# Side-chain edits in an antibody Fv against a cupin type-2 protein

The binding site on this cupin type-2 domain-containing protein sets a small hydrophobic patch among charged side chains and exposed loop backbone. An antibody must cover the patch while compensating the surrounding polar groups for the water it displaces.

Target sequence: MSGLIRKSLDSPEETRPFEDDMGKLELVNVTSGAVGRATFQPGWQWSKHVKPIAKTDSCQAAHMGYVISGRMKIVMDDGQDMEFGPGDLMICPPGHDAWILGDEPCVVIDWTGVADYAKR

Starting Fv: VH: QVQLVQSGAEVKKPGASVKVSCKAFGYTFTDYFIHWVRQAPGQGLEWVGWIKISNGLTRYAQKFQGRVTMTRDTSISTAYMELSRLRSDDTAVYYCARDAYNSPLTLASWGQGTMVTVSS VL: DIQMTQSPSSVSASVGDRVTIACQASQYIYNDLNWYQQRPGKAPQLLIYKASSLQSGVPSRFSGSGSGTDFTLTINSLQPEDFATYYCQQSLSLLPTFGGGTKLEIK

Here is the predicted structure of the unmutated complex.
């Protein structure tokens, strides 16, 4: 039996919208877990548009992701901050807030923190 | 709907401290930042700092580092700014402001201002 | 720190005029630029966010344009209530900064 598997985030197995039409997470499940494509609209902020769903004081997901397009600011609970843009890998520990910089949507592929992210 | 109500005017001597309060109404206090902005008589707006209400994280403009402390009491939806070792050039109106829902670090709602006069 | 420079510092105009106010950032800030109006004796009020988006309740005679480092606030058909001081503010940095202000006076 071949080990080749194809899944497409253009035909996601699940889609989870953020509050106020500020974006969505599209998911597929693979052997190693869920893989997601998050689309964040300009004006999106985790503490405004995901916090009502997650019901935690900050995002507790650990992320390993890749920025396809747009720009994001991440602020850790301890005050460290970083901007991420196209081509960047993101290694983001639990305990943060985030928002979009500029007027372009931010699109991120995420391999680690998506199983329960924005799950209602 | 959103309303920020500040404490009354203060007259202080050089070397003293002042603590200004900002009580929030009409929104979930812990979901937003509170910024403090001052304006000396006849002068422009000067950003002092912000506090992230959910976790108490702060950032201050460099010129206020070591003299300003921003705190909050979430049980009464109130933010505070304390400025110590007052000088005559700290005479100003001090405003609190809440960030916008859909535009981070944008000051969408403002308090009425608190006049602080520093004179011998 | 990102320095914000406004020009002119003051302008005299008549009701019905078209007025433009400039704001320049010391570094690239995308469209992360806000405009505020402050009437005498009052707190500032947000007019425009993200360079060109009108805040709810702001009359359509106000418009904003620009990106990067150079930004403009335009008031078409000036009204008596528009005589105020206008401030730009960058929202890119975790250390927001204001321009020096532009006072709009009646001629």
């Amino acid at each position: 039996m071949s080990g080749l598997i194809r899944k497409s985030l253009d035909s996601p197995e699940e889609t989870r919208p953020f509050e106020d039409d500020m974006g969505k997470l599209e998911l597929v499940n693979v052997t190693s877990g869920a893989v997601g494509r998050a689309t964040f609209q300009p004006g999106w902020q985790w503490s405004k548009h995901v916090k009502p769903i997650a019901k935690t004081d900050s995002c507790q997901a650990a992320h390993m992701g890749y920025v396809i397009s747009g720009r994001m600011k991440i602020v850790m609970d301890d005050g460290q901050d970083m901007e991420f843009g196209p081509g960047d890998l993101m290694i983001c520990p639990p305990g943060h807030d985030a928002w979009i910089l500029g007027d372009e949507p931010c699109v991120v592929i995420d391999w680690t923190g998506v199983a329960d992210y924005a799950k209602r | 709907q959103v309303q920020l109500v500040q404490s009354g005017a203060e007259v202080k001597k050089p070397g003293a401290s002042v603590k200004v309060s900002c009580k929030a109404f009409g929104y979930t206090f812990t979901d937003y930042f509170i910024h403090w902005v001052r304006q000396a008589p006849g002068q422009g707006l000067e950003w002092v700092g912000w506090i992230k209400i959910s976790n108490g994280l702060t950032r201050y403009a460099q010129k206020f580092q070591g003299r300003v402390t921003m705190t909050r009491d979430t049980s009464i939806s109130t933010a505070y700014m304390e400025l110590s070792r007052l000088r005559s050039d700290d005479t100003a109106v001090y405003y609190c402001a809440r960030d916008a829902y859909n535009s981070p670090l944008t000051l969408a709602s403002w308090g009425q201002g608190t006049m602080v006069t520093v004179s011998s | 720190d990102i320095q914000m420079t406004q020009s002119p510092s003051s302008v005299s105009a008549s009701v019905g005029d078209r007025v433009t106010i400039a704001c320049q950032a010391s570094q690239y800030i995308y469209n992360d630029l806000n405009w505020y109006q402050q009437r005498p004796g009052k707190a500032p009020q947000l007019l425009i966010y993200k360079a060109s988006s009108l805040q709810s309740g702001v009359p359509s005679r106000f418009s904003g344009s620009g990106s990067g480092t150079d930004f403009t606030l335009t008031i078409n058909s000036l009204q008596p209530e528009d005589f105020a001081t206008y401030y730009c503010q960058q929202s890119l940095s975790l250390l927001p900064t204001f321009g020096g202000g532009t006072k709009l006076e009646i001629k």

HC and LC mark the binder's heavy and light chains, and numbering is sequential along each chain. All structures and binding effects described here are computed, not measured. Each mutant is made from the best design so far, the incumbent, and compared with it.

## The hydrophobic patch and the light-chain edge

Swapping in HC F33->L/A100->L is predicted to leave a far weaker binder. In the starting design, HC F33 rests against target W99, and HC A100 grazes target K48. The mutant cannot be placed reliably on the target. Loss of aromatic packing and crowding at HC 100 are both plausible causes.

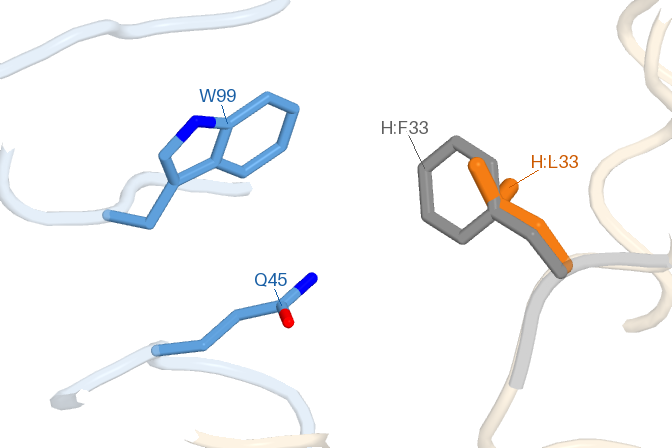
HC F33->L is overlaid on the incumbent's pose near target Q45 and W99, with the old side chain gray, the new one orange and target residues blue. Each close-up shows one of several predicted models, with close polar atoms joined by dashes; the text counts only contacts that most of the models share.

The HC A100->F/LC D32->L mutant should, by prediction, bind far less tightly than the incumbent. It puts a large ring where alanine skims target K48 and removes the aspartate that hydrogen-bonds to the backbone of target G102. No dependable pose emerges. Both mutants so far enlarge HC A100, which suggests limited room there, although neither isolates that edit.

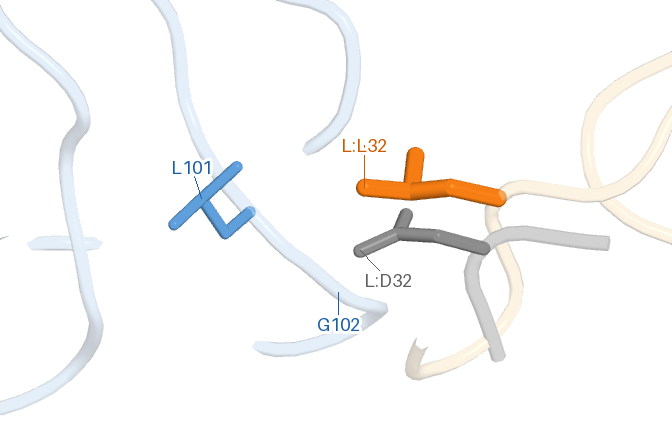
LC D32->L is shown with target L101 and G102.

Versus the incumbent, LC Y30->W/L92->M binds far worse in the model. LC Y30 hydrogen-bonds to target R71 and lies against both R71 and G102, while LC L92 meets target L101. Tryptophan is bulkier and lacks the hydroxyl, so it may fit poorly beside target R71, but the mutant's placement is too uncertain to assign a cause.

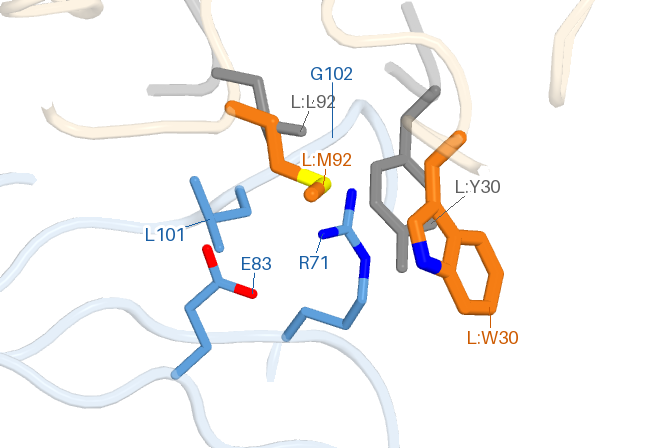
LC Y30->W/L92->M is shown with target R71, E83, L101 and G102.

For LC D32->E/L92->R, predicted affinity is improved. LC E32 keeps the hydrogen bond to the backbone of target G102 and, being longer, also packs against target L101. LC R92 gives up leucine's contact with L101 for a salt bridge to target E83. The edits may be complementary, one taking over the packing while the other pairs with an acid. The gain comes despite like-charged target K73 near the arginine and the loss of the LC K50 hydrogen bond to target G102. Both edits are carried forward.

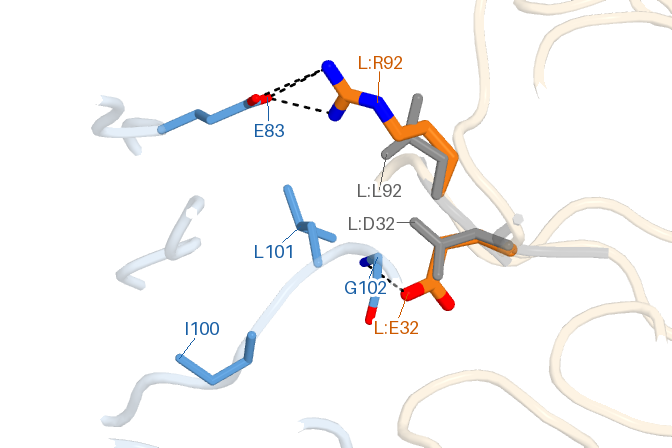
LC D32->E/L92->R is shown with target E83, I100, L101 and G102.

## Heavy-chain loops at the acidic rim and target W99

HC N55->K/L57->N is expected to weaken binding greatly. In the incumbent, HC N55 hydrogen-bonds to target D77, and HC L57 covers target G79. Lysine could in principle pair with the aspartate, but the mutant yields no trustworthy complex. Disturbing the short polar contact or removing the nonpolar cover could account for the decline.

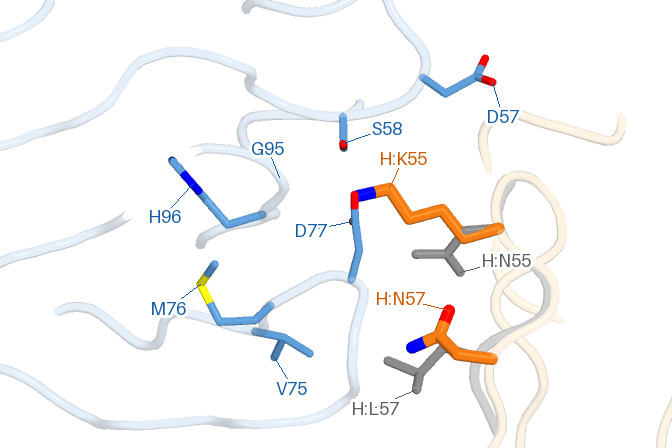
HC N55->K/L57->N is overlaid on the incumbent's pose near target D57, V75, M76 and D77.

For HC P104->V/LC E32->L, the computed verdict is an improved binder. HC V104 contacts target Q45 and W99, as proline does. LC L32 keeps the packing against target L101 but loses the hydrogen bond to G102, and HC D31 gains a backbone hydrogen bond to target K48. Leucine plausibly suits a nonpolar neighbour better than glutamate does, and valine may let the loop settle differently, but their contributions cannot be separated. Both edits enter the incumbent. Leucine's acceptance at LC 32 also casts more suspicion on its earlier partner, HC A100->F, though the background has changed.

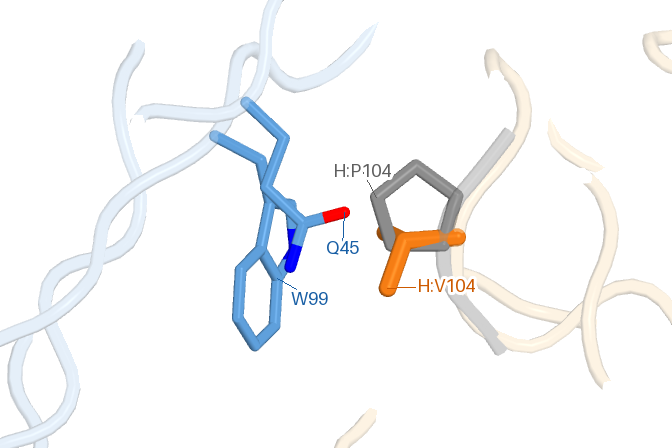
HC P104->V is shown with target Q45 and W99.

Introducing HC K52->R/V104->P is predicted to give a weaker binder. HC K52 packs against target D97 and forms a salt bridge with it, whereas arginine pairs with target D77 instead. The restored proline still touches target Q45 and W99. The new salt bridge may be a poor substitute for the old, although removing valine could also contribute.

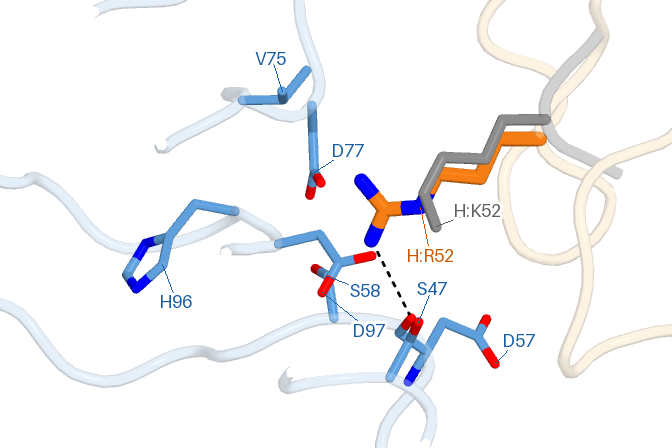
HC K52->R is shown with target residues including D77, H96 and D97.

The HC N55->D/Y101->N mutant is modelled as binding much less tightly than the incumbent. HC Y101 hydrogen-bonds to target D20 and lies against D20 and K48, a span that the shorter asparagine is unlikely to match. HC N55 now only brushes target D77, and aspartate there would bring two negative charges close. Either effect could matter, but no reliable pose is available to check them.

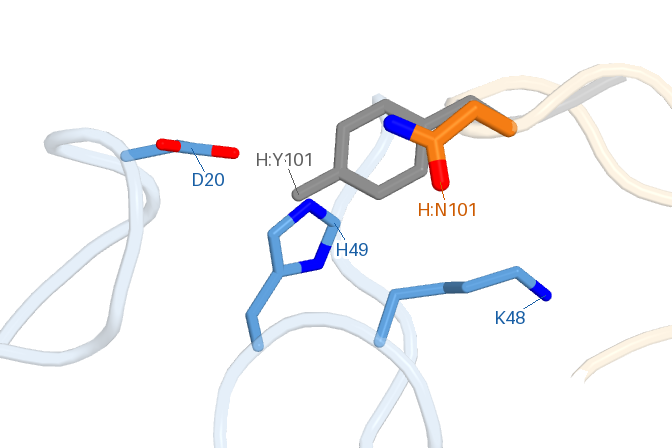
HC Y101->N is overlaid on the incumbent's pose near target D20, K48 and H49.

Relative to the incumbent, HC S54->H/N55->R is computed to bind far worse. Both original residues make only glancing contact. HC H54 hydrogen-bonds to target K51 and D57, while HC R55 packs against target D57 and D77 and forms a salt bridge with the latter. LC N31 also gains contact with target D103. These added interactions do not explain the decline.

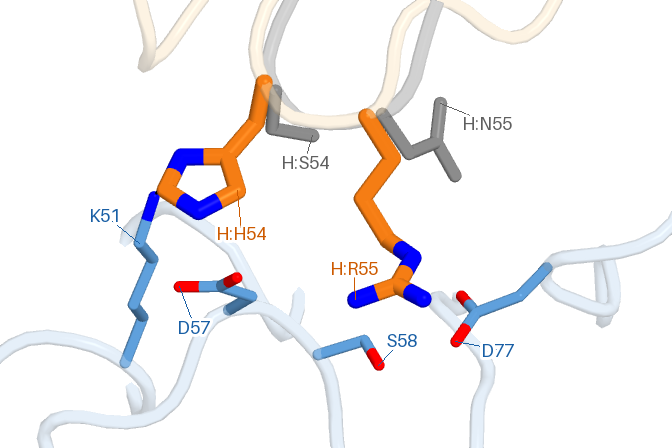
HC S54->H/N55->R is shown with target K51, D57, S58 and D77.

## The target strands bearing D81, E83 and W99

For LC R92->Y/L94->V, predicted affinity is compromised. Tyrosine replaces the salt bridge to target E83 with a hydrogen bond, packs against target E83 and L101, and makes a backbone hydrogen bond to target K73. LC V94 retains target D81 and W99 but exchanges V75 for K73. Elsewhere, HC S54 gains contact with target D57, while HC D31 loses its hydrogen bond to target K48, and HC L57 and LC N31 lose their packing. The missing charge pair or the shorter reach of valine may be responsible.

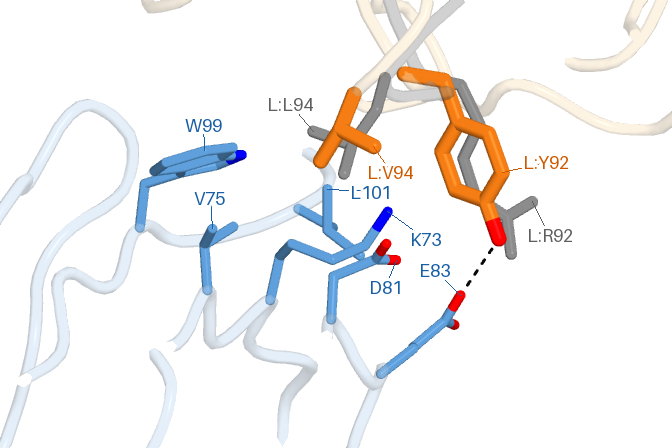
LC R92->Y/L94->V is shown with target K73, V75, D81, E83, W99 and L101.

HC F33->Y/LC R92->S is expected to weaken binding severely. It adds a hydroxyl to the ring that meets target W99 and removes the arginine that pairs with target E83. The bound arrangement is uncertain, so burial of an unsatisfied hydroxyl and loss of the salt bridge remain only candidate explanations.

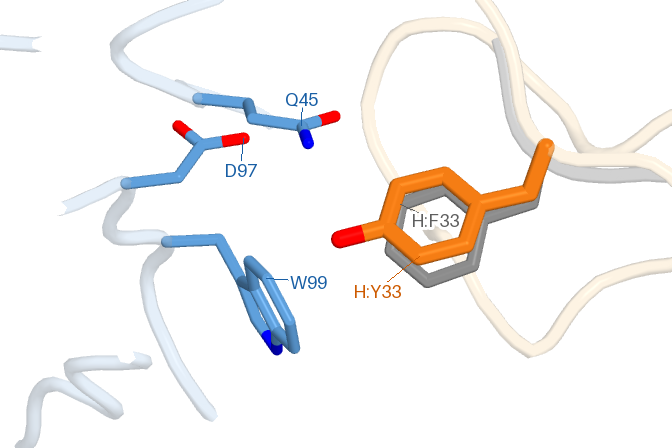
HC F33->Y is overlaid on the incumbent's pose near target Q45, D97 and W99.

The modelled verdict on HC V104->P/LC R92->V is an impaired binder. Proline again contacts target Q45 and W99, while LC V92 has no bridge to target E83 and merely grazes K73 and L101. Every replacement of LC R92 accompanies a decline, consistent with a useful charge pair. Both returns to HC P104 do too, however, so neither edit can take the blame alone.

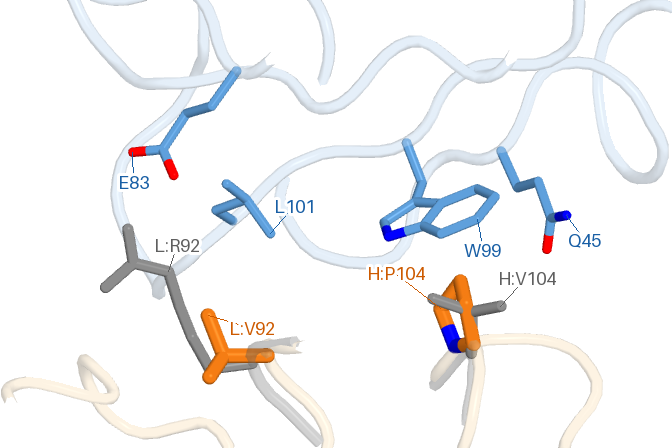
HC V104->P/LC R92->V is shown with target Q45, E83, W99 and L101.

Swapping in HC R59->L/V104->S is predicted to make the Fv a much weaker binder. HC R59 forms a salt bridge with target D81 and a hydrogen bond to the backbone of target G79, and a leucine side chain can supply neither. Serine also offers less nonpolar surface to target W99. The mutant has no well-defined pose, and both losses may contribute.

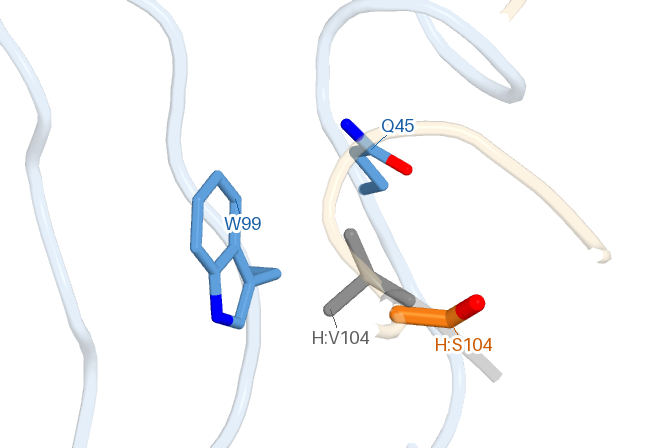
HC V104->S is overlaid on the incumbent's pose near target Q45 and W99.

The HC L57->F/R59->G mutant should bind far less tightly than the incumbent, according to the model. HC F57 spreads over target D77, D78 and G79, but HC G59 makes no lasting contact. LC N31 and R92 gain hydrogen bonds, while LC Y30 loses its packing against target G102. Both mutants lacking HC R59 fall sharply, which suggests, without isolating the edit, that its polar interactions are hard to replace.

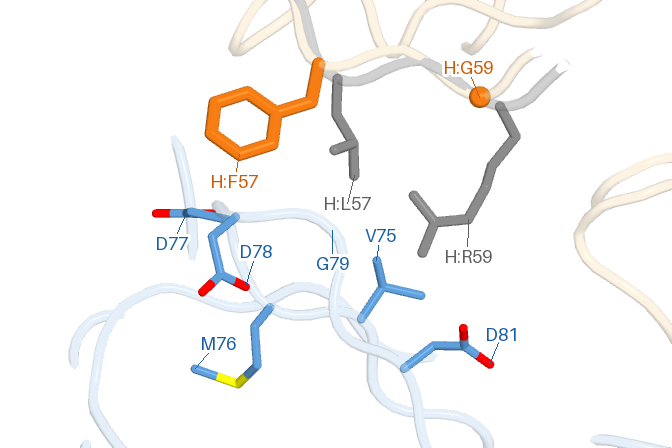
HC L57->F/R59->G is shown with target V75, M76, D77, D78, G79 and D81.

## CDR-H3 and the flanking target loops

For HC V104->F/LC N31->Q, computed affinity is heavily compromised. HC F104 still meets target Q45 and W99, but HC F33 loses its contact with W99. LC Q31 hydrogen-bonds to the backbone of target G102 and extends its packing to target D103. The larger ring at HC 104 may disrupt the fit around the tryptophan, although a cost from glutamine cannot be excluded.

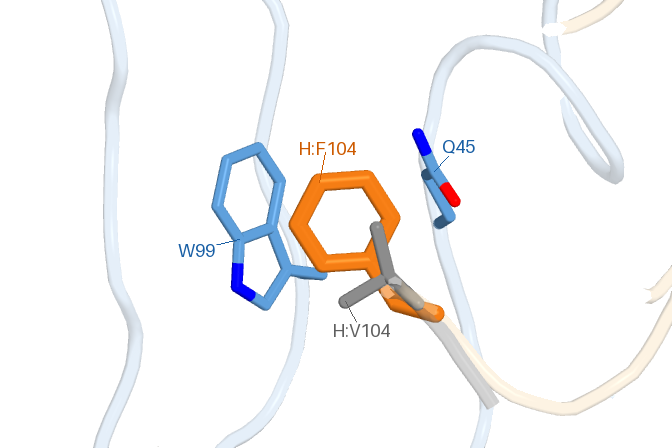
HC V104->F is shown with target Q45 and W99.

HC S54->H/N102->T is expected to weaken binding sharply. Histidine turns a light touch on target D57 into packing and a hydrogen bond to its backbone, while threonine, like asparagine, hardly reaches target G43. HC Y101 loses its packing against target D20, as does LC Y30 against target G102. Both mutants containing HC H54 fare poorly, so bulk at this edge may unsettle the wider interface.

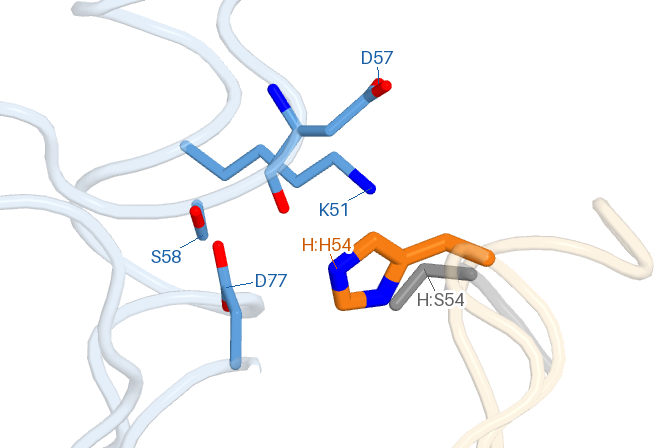
HC S54->H is shown with target K51, D57, S58 and D77.

## The interface as a whole

The best design overall carries HC P104->V/LC D32->L/LC L92->R and is predicted to bind better than the starting Fv.

Final Fv: VH: QVQLVQSGAEVKKPGASVKVSCKAFGYTFTDYFIHWVRQAPGQGLEWVGWIKISNGLTRYAQKFQGRVTMTRDTSISTAYMELSRLRSDDTAVYYCARDAYNSVLTLASWGQGTMVTVSS VL: DIQMTQSPSSVSASVGDRVTIACQASQYIYNLLNWYQQRPGKAPQLLIYKASSLQSGVPSRFSGSGSGTDFTLTINSLQPEDFATYYCQQSRSLLPTFGGGTKLEIK

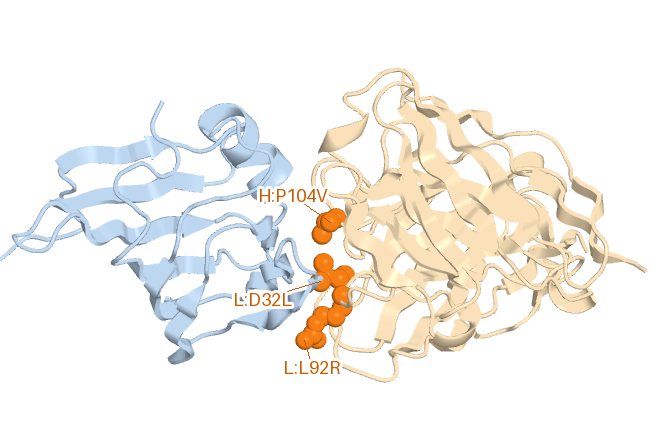
The final complex has the target in pale blue, the binder in pale orange and the side chains that differ from the start as orange spheres.

The predictions favor moderately sized nonpolar side chains over the hydrophobic patch: phenylalanine at HC 33, valine at HC 104 and leucine at LC 94 around target W99, with leucine at LC 32 against target L101. At the rim they favor complementary charges, pairing HC K52 with target D97, HC R59 with target D81, LC R92 with target E83 and the unedited HC D31 with target K51. Tyrosines at HC 101 and LC 30 supply both packing and hydrogen bonds, to target D20 and R71 respectively.

Because every mutant combines edits, these positional preferences are inferences. Within that limit, the predictions argue against enlarging HC A100 or S54, charging HC N55, putting a bulky ring or a small polar residue at HC 104, and trading an established salt bridge for extra contacts.